Designing a minibinder against an Escherichia coli DUF551 protein

The target is a DUF551 domain-containing protein from Escherichia coli.

Target sequence: MPEFDGPTPVTPDGWISCSERMPNDAQWCVVNTEYGYYVQCWSEGQGWLGDDISIPKCDVINWMPLPEPPQG

Starting binder sequence: MSKRRRRKMGELPEKLEKMIDKLVDEGADEVVEKYKENGDEEYLYRLTAKYGIKSFKKIAEENEEVSPNDHELLSEIIEEMHEEVEEKLNQ

Predicted starting complex, target first:
């Protein structure tokens, strides 16, 4: 998916602001919040979902996608 | 094997670089151990990020000069831990 067609809204380290775009449905990410970093999965119908706690959508500032697993 | 491709982190104090290297190695050991219990490669990336965040939090707690929201450092720790995990799994 070519996302480099326009200006580069993401930082050089791959973090993306929630005000700019959200990840695909079911995408696992590291999210930045006022309370720190968490691993969360984005669900379009439910918001952010985590293994232990789920962070409210309004509390997540930016996110970074997890690397894709290797394919054998 | 290959050296890390990270910036050399020459702007970080030597003590901080050594703490990062230690926590990355320790976190990667725990990720590998958990992965071998379950054998699920997709779980591997979530574990790596989880332990990378844990390592970053410890670093920020013990070093006042490290911001608790340092995106670049957190991302580097997770990437280094992922590389270490892959190296350990290829043993």
């Amino acid at each position: 998916m070519p996302e480099f067609d326009g200006p580069t809204p993401v930082t050089p380290d791959g973090w993306i602001s929630c005000s700019e775009r959200m990840p695909n449905d079911a995408q696992w990410c590291v999210v930045n919040t006022e309370y720190g970093y968490y691993v969360q999965c984005w669900s379009e119908g439910q918001g952010w979902l985590g293994d232990d706690i789920s962070i409210p959508k309004c509390d997540v500032i930016n996110w970074m996608p997890l690397p894709e697993p290797p394919q054998g | 094997m290959s050296k890390r491709r990270r910036r050399k982190m020459g702007e970080l104090p030597e003590k901080l670089e050594k703490m990062i290297d230690k926590l990355v190695d320790e976190g990667a050991d725990e990720v590998v151990e958990k992965y071998k219990e379950n054998g699920d490669e997709e779980y591997l990336y979530r574990l790596t990020a989880k332990y990378g965040i844990k390592s970053f939090k410890k670093i920020a707690e013990e070093n006042e000069e490290v911001s608790p929201n340092d995106h670049e450092l957190l991302s580097e720790i997770i990437e280094e831990m992922h590389e270490e995990v892959e190296e350990k799994l290829n043993q």

All structures and binding outcomes here are computed predictions, and none has been measured in an experiment.

Step 1 makes four substitutions in the binder: E41Y and Y45R in helix 3, and H71N and H82V in helix 4. Glu41 and His82 have no lasting contacts, Tyr45 rests on target Pro67 and Pro69, and His71 sits among target Trp15, Asn32, Tyr37 and Asn62. When these enter the starting design, predicted binding improves, making this the running best.

Tyr41 reaches target Pro69, and Val82 covers both prolines. Arg45 hydrogen-bonds to the target's Leu66 backbone and forms a salt bridge with its Glu68, while Asn71 preserves hydrogen bonds to target Tyr37 and Asn62. Proline burial and charge pairing may both help, but no single substitution can take the credit.

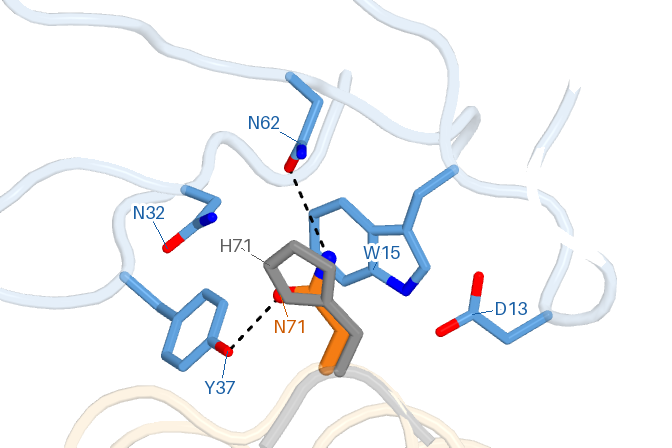
H71N beside target Asp13, Trp15, Asn32, Tyr37 and Asn62, with the old side chain gray, the new one orange and target residues blue. The close-ups each come from a single predicted structure, whose polar contacts are dashed; the text follows the consensus of the predictions, so the two can differ.

Step 2 pairs G10L in helix 1 with T48I in helix 3, where neither old residue steadily touches the target. Predicted affinity improves, and both are carried forward. Leu10 makes no lasting contact, but Ile48 settles against target Pro67 and Pro69. It is the likelier contributor, since a nonpolar side chain suits proline rings.

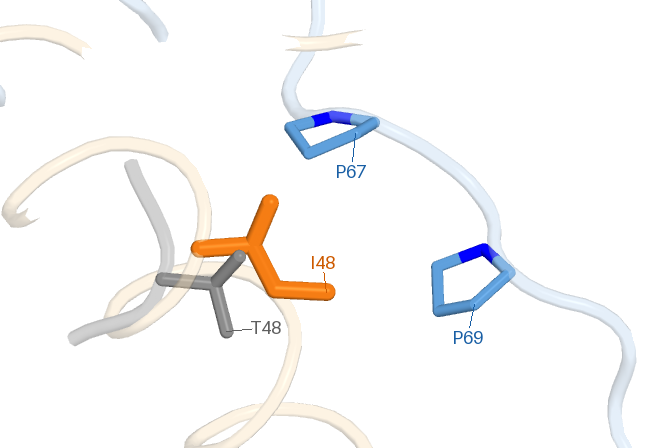
T48I with target Pro67 and Pro69.

Step 3 puts N69I and D70Y in the loop before helix 4. Binder Asn69 hydrogen-bonds to target Asn32 and Thr33, and Asp70 has a backbone hydrogen bond with target Tyr37. The modelled complex is looser than with the running best, so the pair is dropped. Tyr70 leans on Tyr37 without that bond, and Ile69 loses touch. The added packing apparently cannot replace the polar contacts.

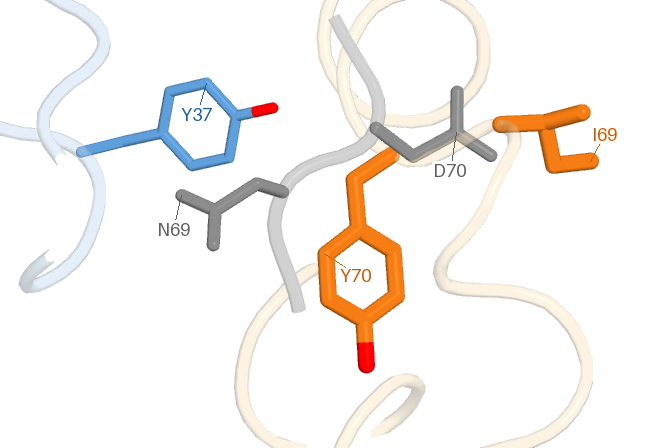
N69I and D70Y near target Tyr37, with the old binder laid onto the new pose.

Step 4 tries I48Y and I53Y in helix 3. Ile48 lies on target Pro67 and Pro69, and Ile53 against target Val30, Tyr37 and Tyr38. The variant's predicted binding falls far below the running best, and it is discarded. Tyr48 keeps only Pro67 and Tyr53 only Tyr37, suggesting that at least one site is too tight for a ring.

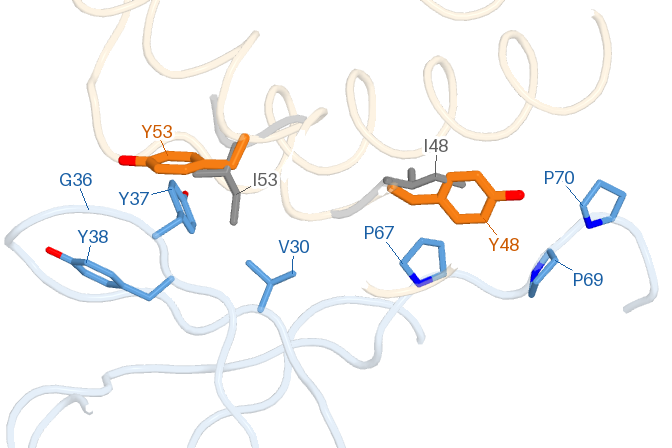
I53Y and I48Y with target Val30, Tyr37, Tyr38, Pro67 and Pro69.

Step 5 makes L74T and E86M in helix 4. Leu74 contacts target Trp15 and Tyr37, and Glu86 contacts target Pro70. Against the running best, the computed outcome is positive for binding, and both are kept. Thr74 retains the same partners, Met86 adds target Pro69, and binder Lys57 now engages target Tyr37. Methionine plausibly suits the prolines better than a charged glutamate, though its effect is not isolated.

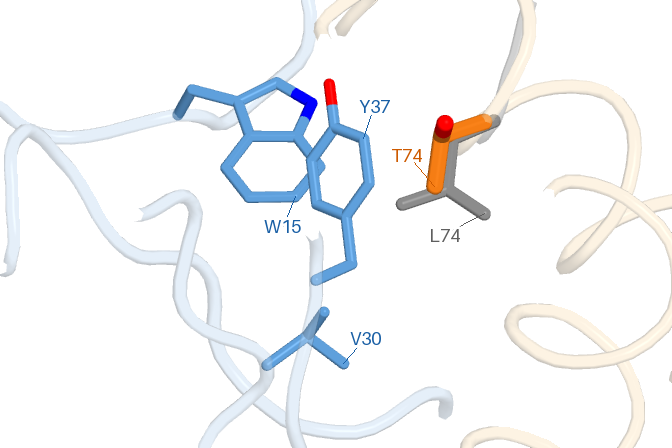
L74T with target Trp15, Val30 and Tyr37.

Step 6 combines R45E and S75N. Arg45 bonds to the target backbone at Leu66 and Pro67 and pairs with target Glu68, while Ser75 in helix 4 grazes target Asp13, Trp15 and Met64. Predicted affinity trails the running best by a wide margin, and neither is kept. The variant has no reliable placement on the target, so repulsion between Glu45 and target Glu68 is only a plausible explanation.

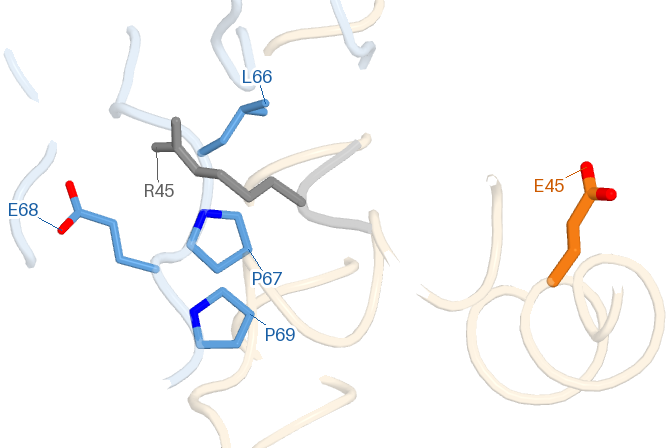
R45E laid onto the earlier design's pose, with target Leu66 through Pro69.

Step 7 brings L44D and N71I. Leu44 in helix 3 touches target Pro69, and Asn71 hydrogen-bonds to target Asn32, Tyr37 and Asn62. When these enter the running best, predicted binding declines sharply, so they are set aside. Asp44 leaves the proline, and Ile71 keeps backbone bonds and adds packing but cannot hydrogen-bond through its side chain. Either mismatch in polarity could be responsible.

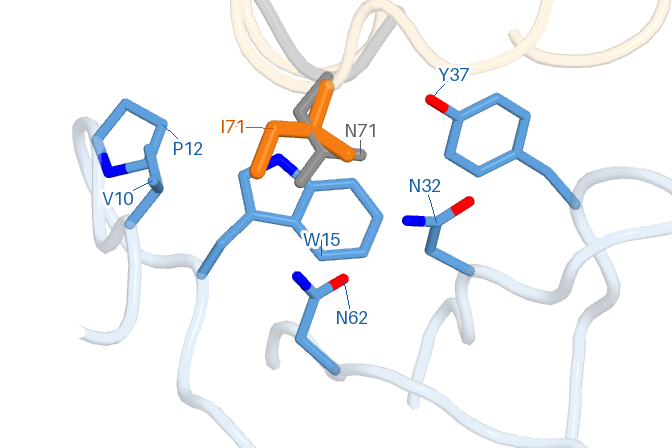
N71I with target Pro12, Trp15, Asn32, Tyr37 and Asn62.

Step 8 tests R46Y and T74I. Arg46 in helix 3 lies against target Trp28 and Leu66, and Thr74 against target Trp15 and Tyr37. Predicted affinity is roughly maintained, and the running best stands. Tyr46 keeps Trp28, trades Leu66 for target Val39 and hydrogen-bonds to target Asp51, while Ile74 keeps the same partners. Both positions seem to have some latitude.

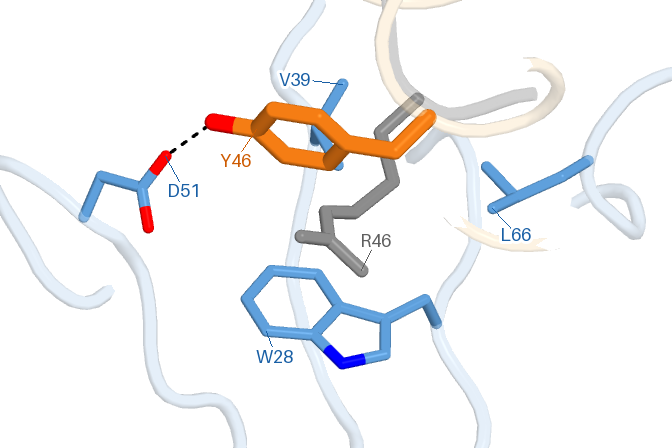
R46Y with target Trp28, Val39, Asp51 and Leu66.

Step 9 makes I53L and K57R in helix 3. Ile53 meets target Val30, Tyr37 and Tyr38, while Lys57 lies along Tyr37 and bonds to its backbone. The modelled complex is about as tight as with the running best, which stays. Leu53 keeps its neighbors and Arg57 keeps the hydrogen bond, so similar chemistry probably does a similar job.

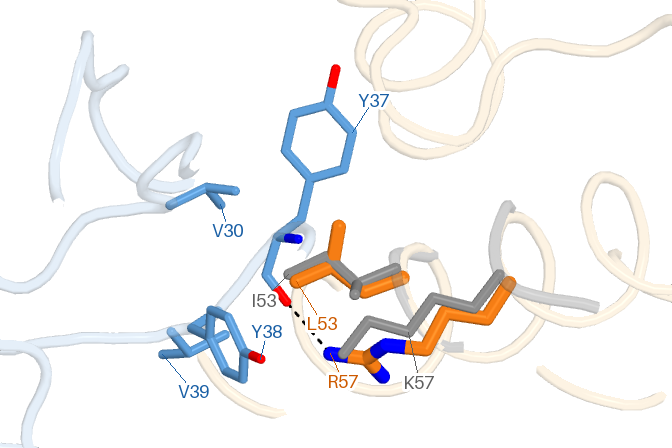
I53L and K57R with target Val30, Tyr37, Tyr38 and Val39.

Step 10 introduces A49E and F56W, also in helix 3. Ala49 lightly brushes target Val30, Val39, Leu66 and Pro67, and Phe56 rests on target Tyr37. In predicted binding, the variant greatly underperforms the running best and is dropped. No dependable bound structure emerges. Glutamate may fit poorly in that nonpolar space, though the larger tryptophan could also interfere.

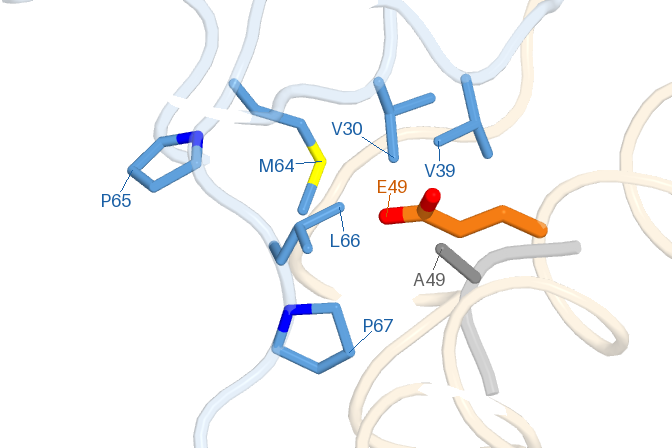
A49E laid onto the earlier design's pose, with target Val30, Val39, Leu66 and Pro67.

Step 11 pairs A49Q with K57E, replacing the same alanine and the lysine that bonds to the target's Tyr37 backbone. The computed outcome is strongly negative for binding, and the running best is unchanged. The binder's position is too uncertain to read contacts. Glutamine may crowd the alanine's site, and glutamate cannot donate lysine's hydrogen bond.

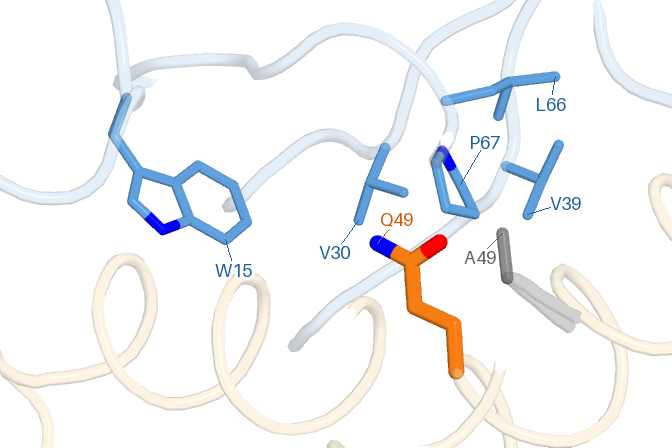
A49Q laid onto the earlier design's pose, with target Val30, Val39, Leu66 and Pro67.

Step 12 tries Y41F and K57F. Tyr41 touches target Pro69 and Gln71 and hydrogen-bonds to the Pro69 backbone, while Lys57 holds target Tyr37. Expected affinity lags far behind the running best, and the pair is discarded. Phe41 keeps only its Pro69 packing, and Phe57 merely skims the target. Neither side chain can bond to the target backbone, which likely matters.

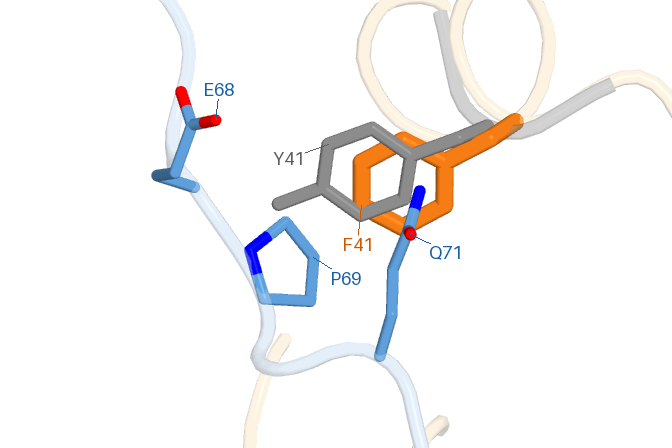
Y41F with target Glu68, Pro69 and Gln71.

Step 13 combines R6Y and Y41N. Arg6 in helix 1 scarcely reaches target Asp13, and Tyr41 sits on target Pro69 and Gln71. With these in the running best, predicted binding drops steeply, so neither is retained. Neither new residue holds a contact, and binder Leu44 and Ile48 also lose Pro69. The ring at position 41 may help seat this whole stretch.

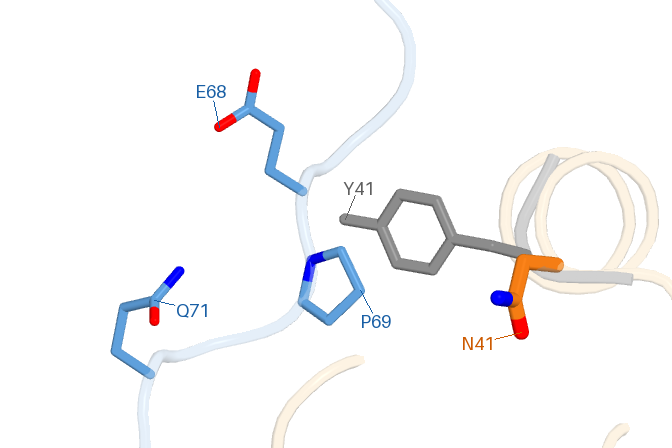
Y41N with target Glu68, Pro69 and Gln71.

Step 14 makes R45Y and N71K. Arg45 engages target Leu66 through Glu68, and Asn71 bonds to target Asn32, Tyr37 and Asn62. Predicted affinity is much worse than for the running best, which stays. Tyr45 offers only packing, and Lys71 keeps backbone bonds but loses the asparagine's side-chain bonds. Lost polar contacts at either site could explain the decline.

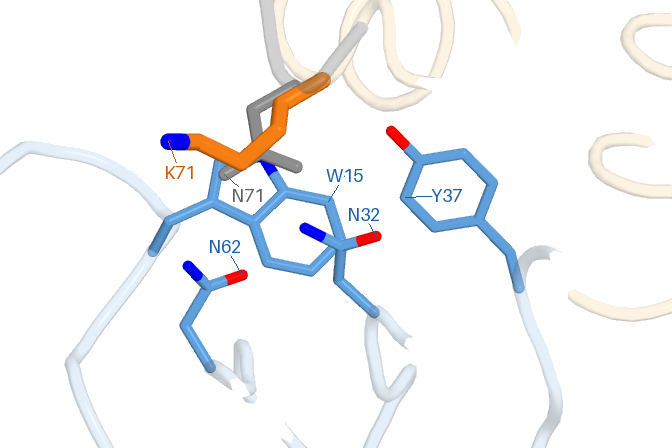
N71K with target Trp15, Asn32, Tyr37 and Asn62.

Step 15 tests R45F and S75L, replacing the arginine paired with target Glu68 and the serine near target Met64. The modelled complex is far looser than with the running best, and both are dropped. Phe45 lies across target Pro67 through Pro69, and Leu75 meets Met64. That packing seems a poor exchange for arginine's salt bridge and hydrogen bonds.

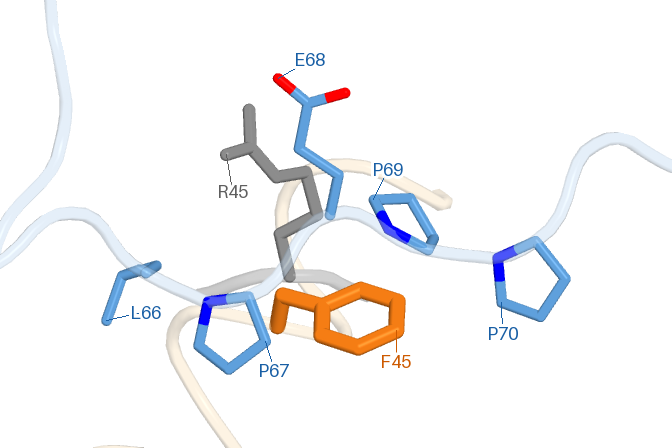
R45F with target Leu66 through Pro70.

Step 16 brings Y41I and L44K, at two binder positions that touch target Pro69. The variant's predicted binding falls well short of the running best, a large loss, and it is set aside. Ile41 still touches the proline but makes no hydrogen bond, Lys44 disengages, and Arg45 loses its salt bridge. Together, the changes probably loosen the fit around the proline.

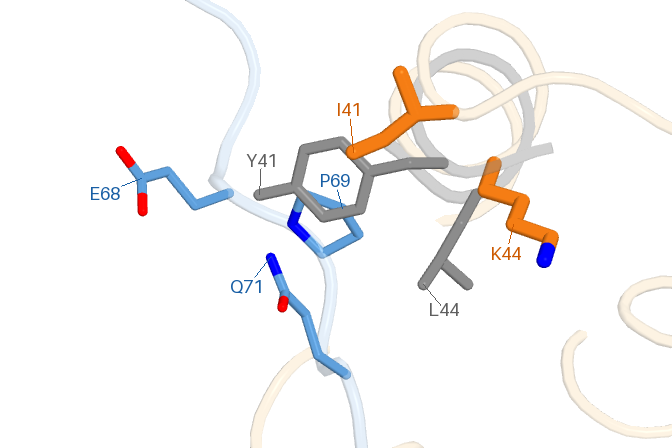
Y41I and L44K with target Glu68, Pro69 and Gln71.

Step 17 pairs I48M with N69E. Ile48 covers target Pro67 and Pro69, and binder Asn69 bonds to target Asn32 and Thr33. Against the running best, the computed outcome is negative for binding, so neither is kept. Met48 has no stable contact, and Glu69 holds Asn32 but loses Thr33. Flexible methionine may fit less snugly, and glutamate lacks asparagine's hydrogen-bond donor.

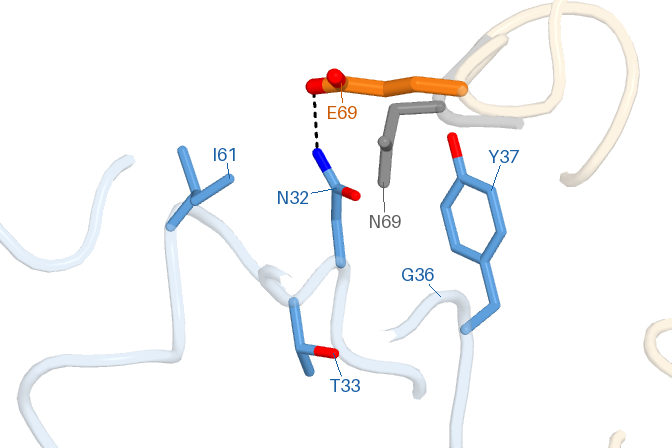
N69E with target Asn32, Thr33, Gly36, Tyr37 and Ile61.

Step 18 makes I48V and A49R, changing the isoleucine on the target's prolines and the alanine near its Val30 and Val39. Predicted affinity trails the running best by far, and the pair is discarded. No trustworthy arrangement of the complex emerges, as with the other enlargements of Ala49. Crowding there is the simplest inference, although each came with a second substitution.

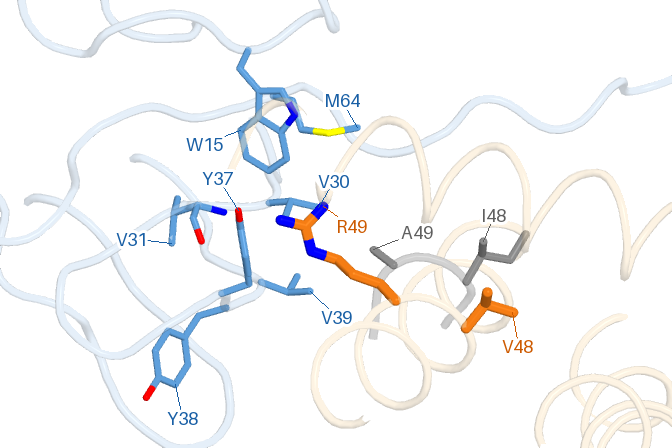
A49R and I48V laid onto the earlier design's pose, with target Val30, Tyr37, Val39 and Met64.

Step 19 tries Y41E and P68E. Tyr41 holds target Pro69 and Gln71, while binder Pro68, in the loop, grazes target Gly36 and Tyr37. When these enter the running best, predicted binding declines, and they are dropped. Both glutamates make only glancing contact, and binder Leu44 and Ile48 lose Pro69, again suggesting a supporting role for the tyrosine.

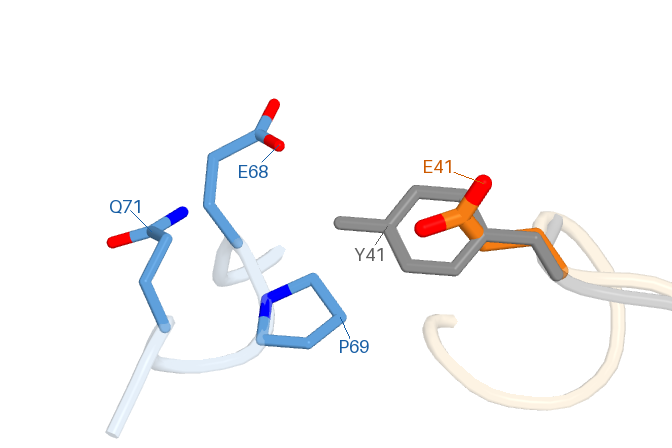
Y41E with target Glu68, Pro69 and Gln71.

The overall best is the design from step 5, carrying G10L, E41Y, Y45R, T48I, H71N, L74T, H82V and E86M. It is predicted to bind far better than the start, with a confidently modelled interface.

Final binder sequence: MSKRRRRKMLELPEKLEKMIDKLVDEGADEVVEKYKENGDYEYLRRLIAKYGIKSFKKIAEENEEVSPNDNELTSEIIEEMVEEVMEKLNQ

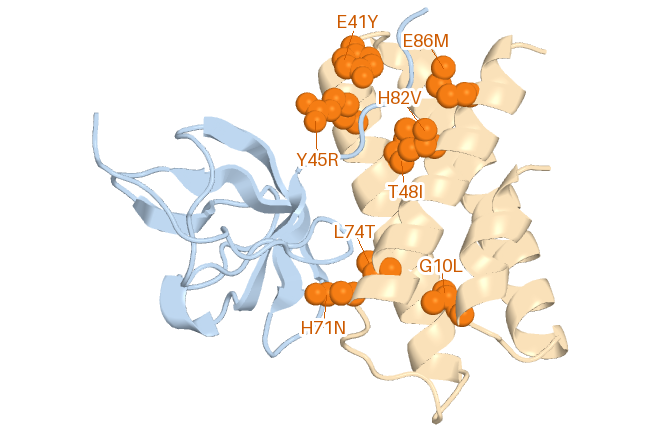
The final complex, with the target pale blue, the binder pale orange and side chains that differ from the start as orange spheres.

The predictions favor nonpolar cover for target Pro67, Pro69 and Pro70, supplied by binder Tyr41, Leu44, Ile48, Ile78, Val82 and Met86. They also favor polar anchors beside that cover: the hydroxyl of Tyr41 for the target backbone, and Arg45 for both the backbone and target Glu68. Around target Tyr37, they favor hydrophobic side chains at binder positions 53 and 56, a donor such as lysine or arginine at 57, and asparagines at 69 and 71 to bond with the target's Asn32 and its neighbors.

Binder positions 46 and 74 appear more forgiving, and leucine can apparently stand in at 53. Since substitutions always came in groups, each single-position lesson remains an inference. With that caution, the predictions favor keeping position 49 small, and avoiding charge at 44, bulky rings at 48 and 53, and any trade of the hydrogen bonds at 41, 45, 57, 69 or 71 for packing alone.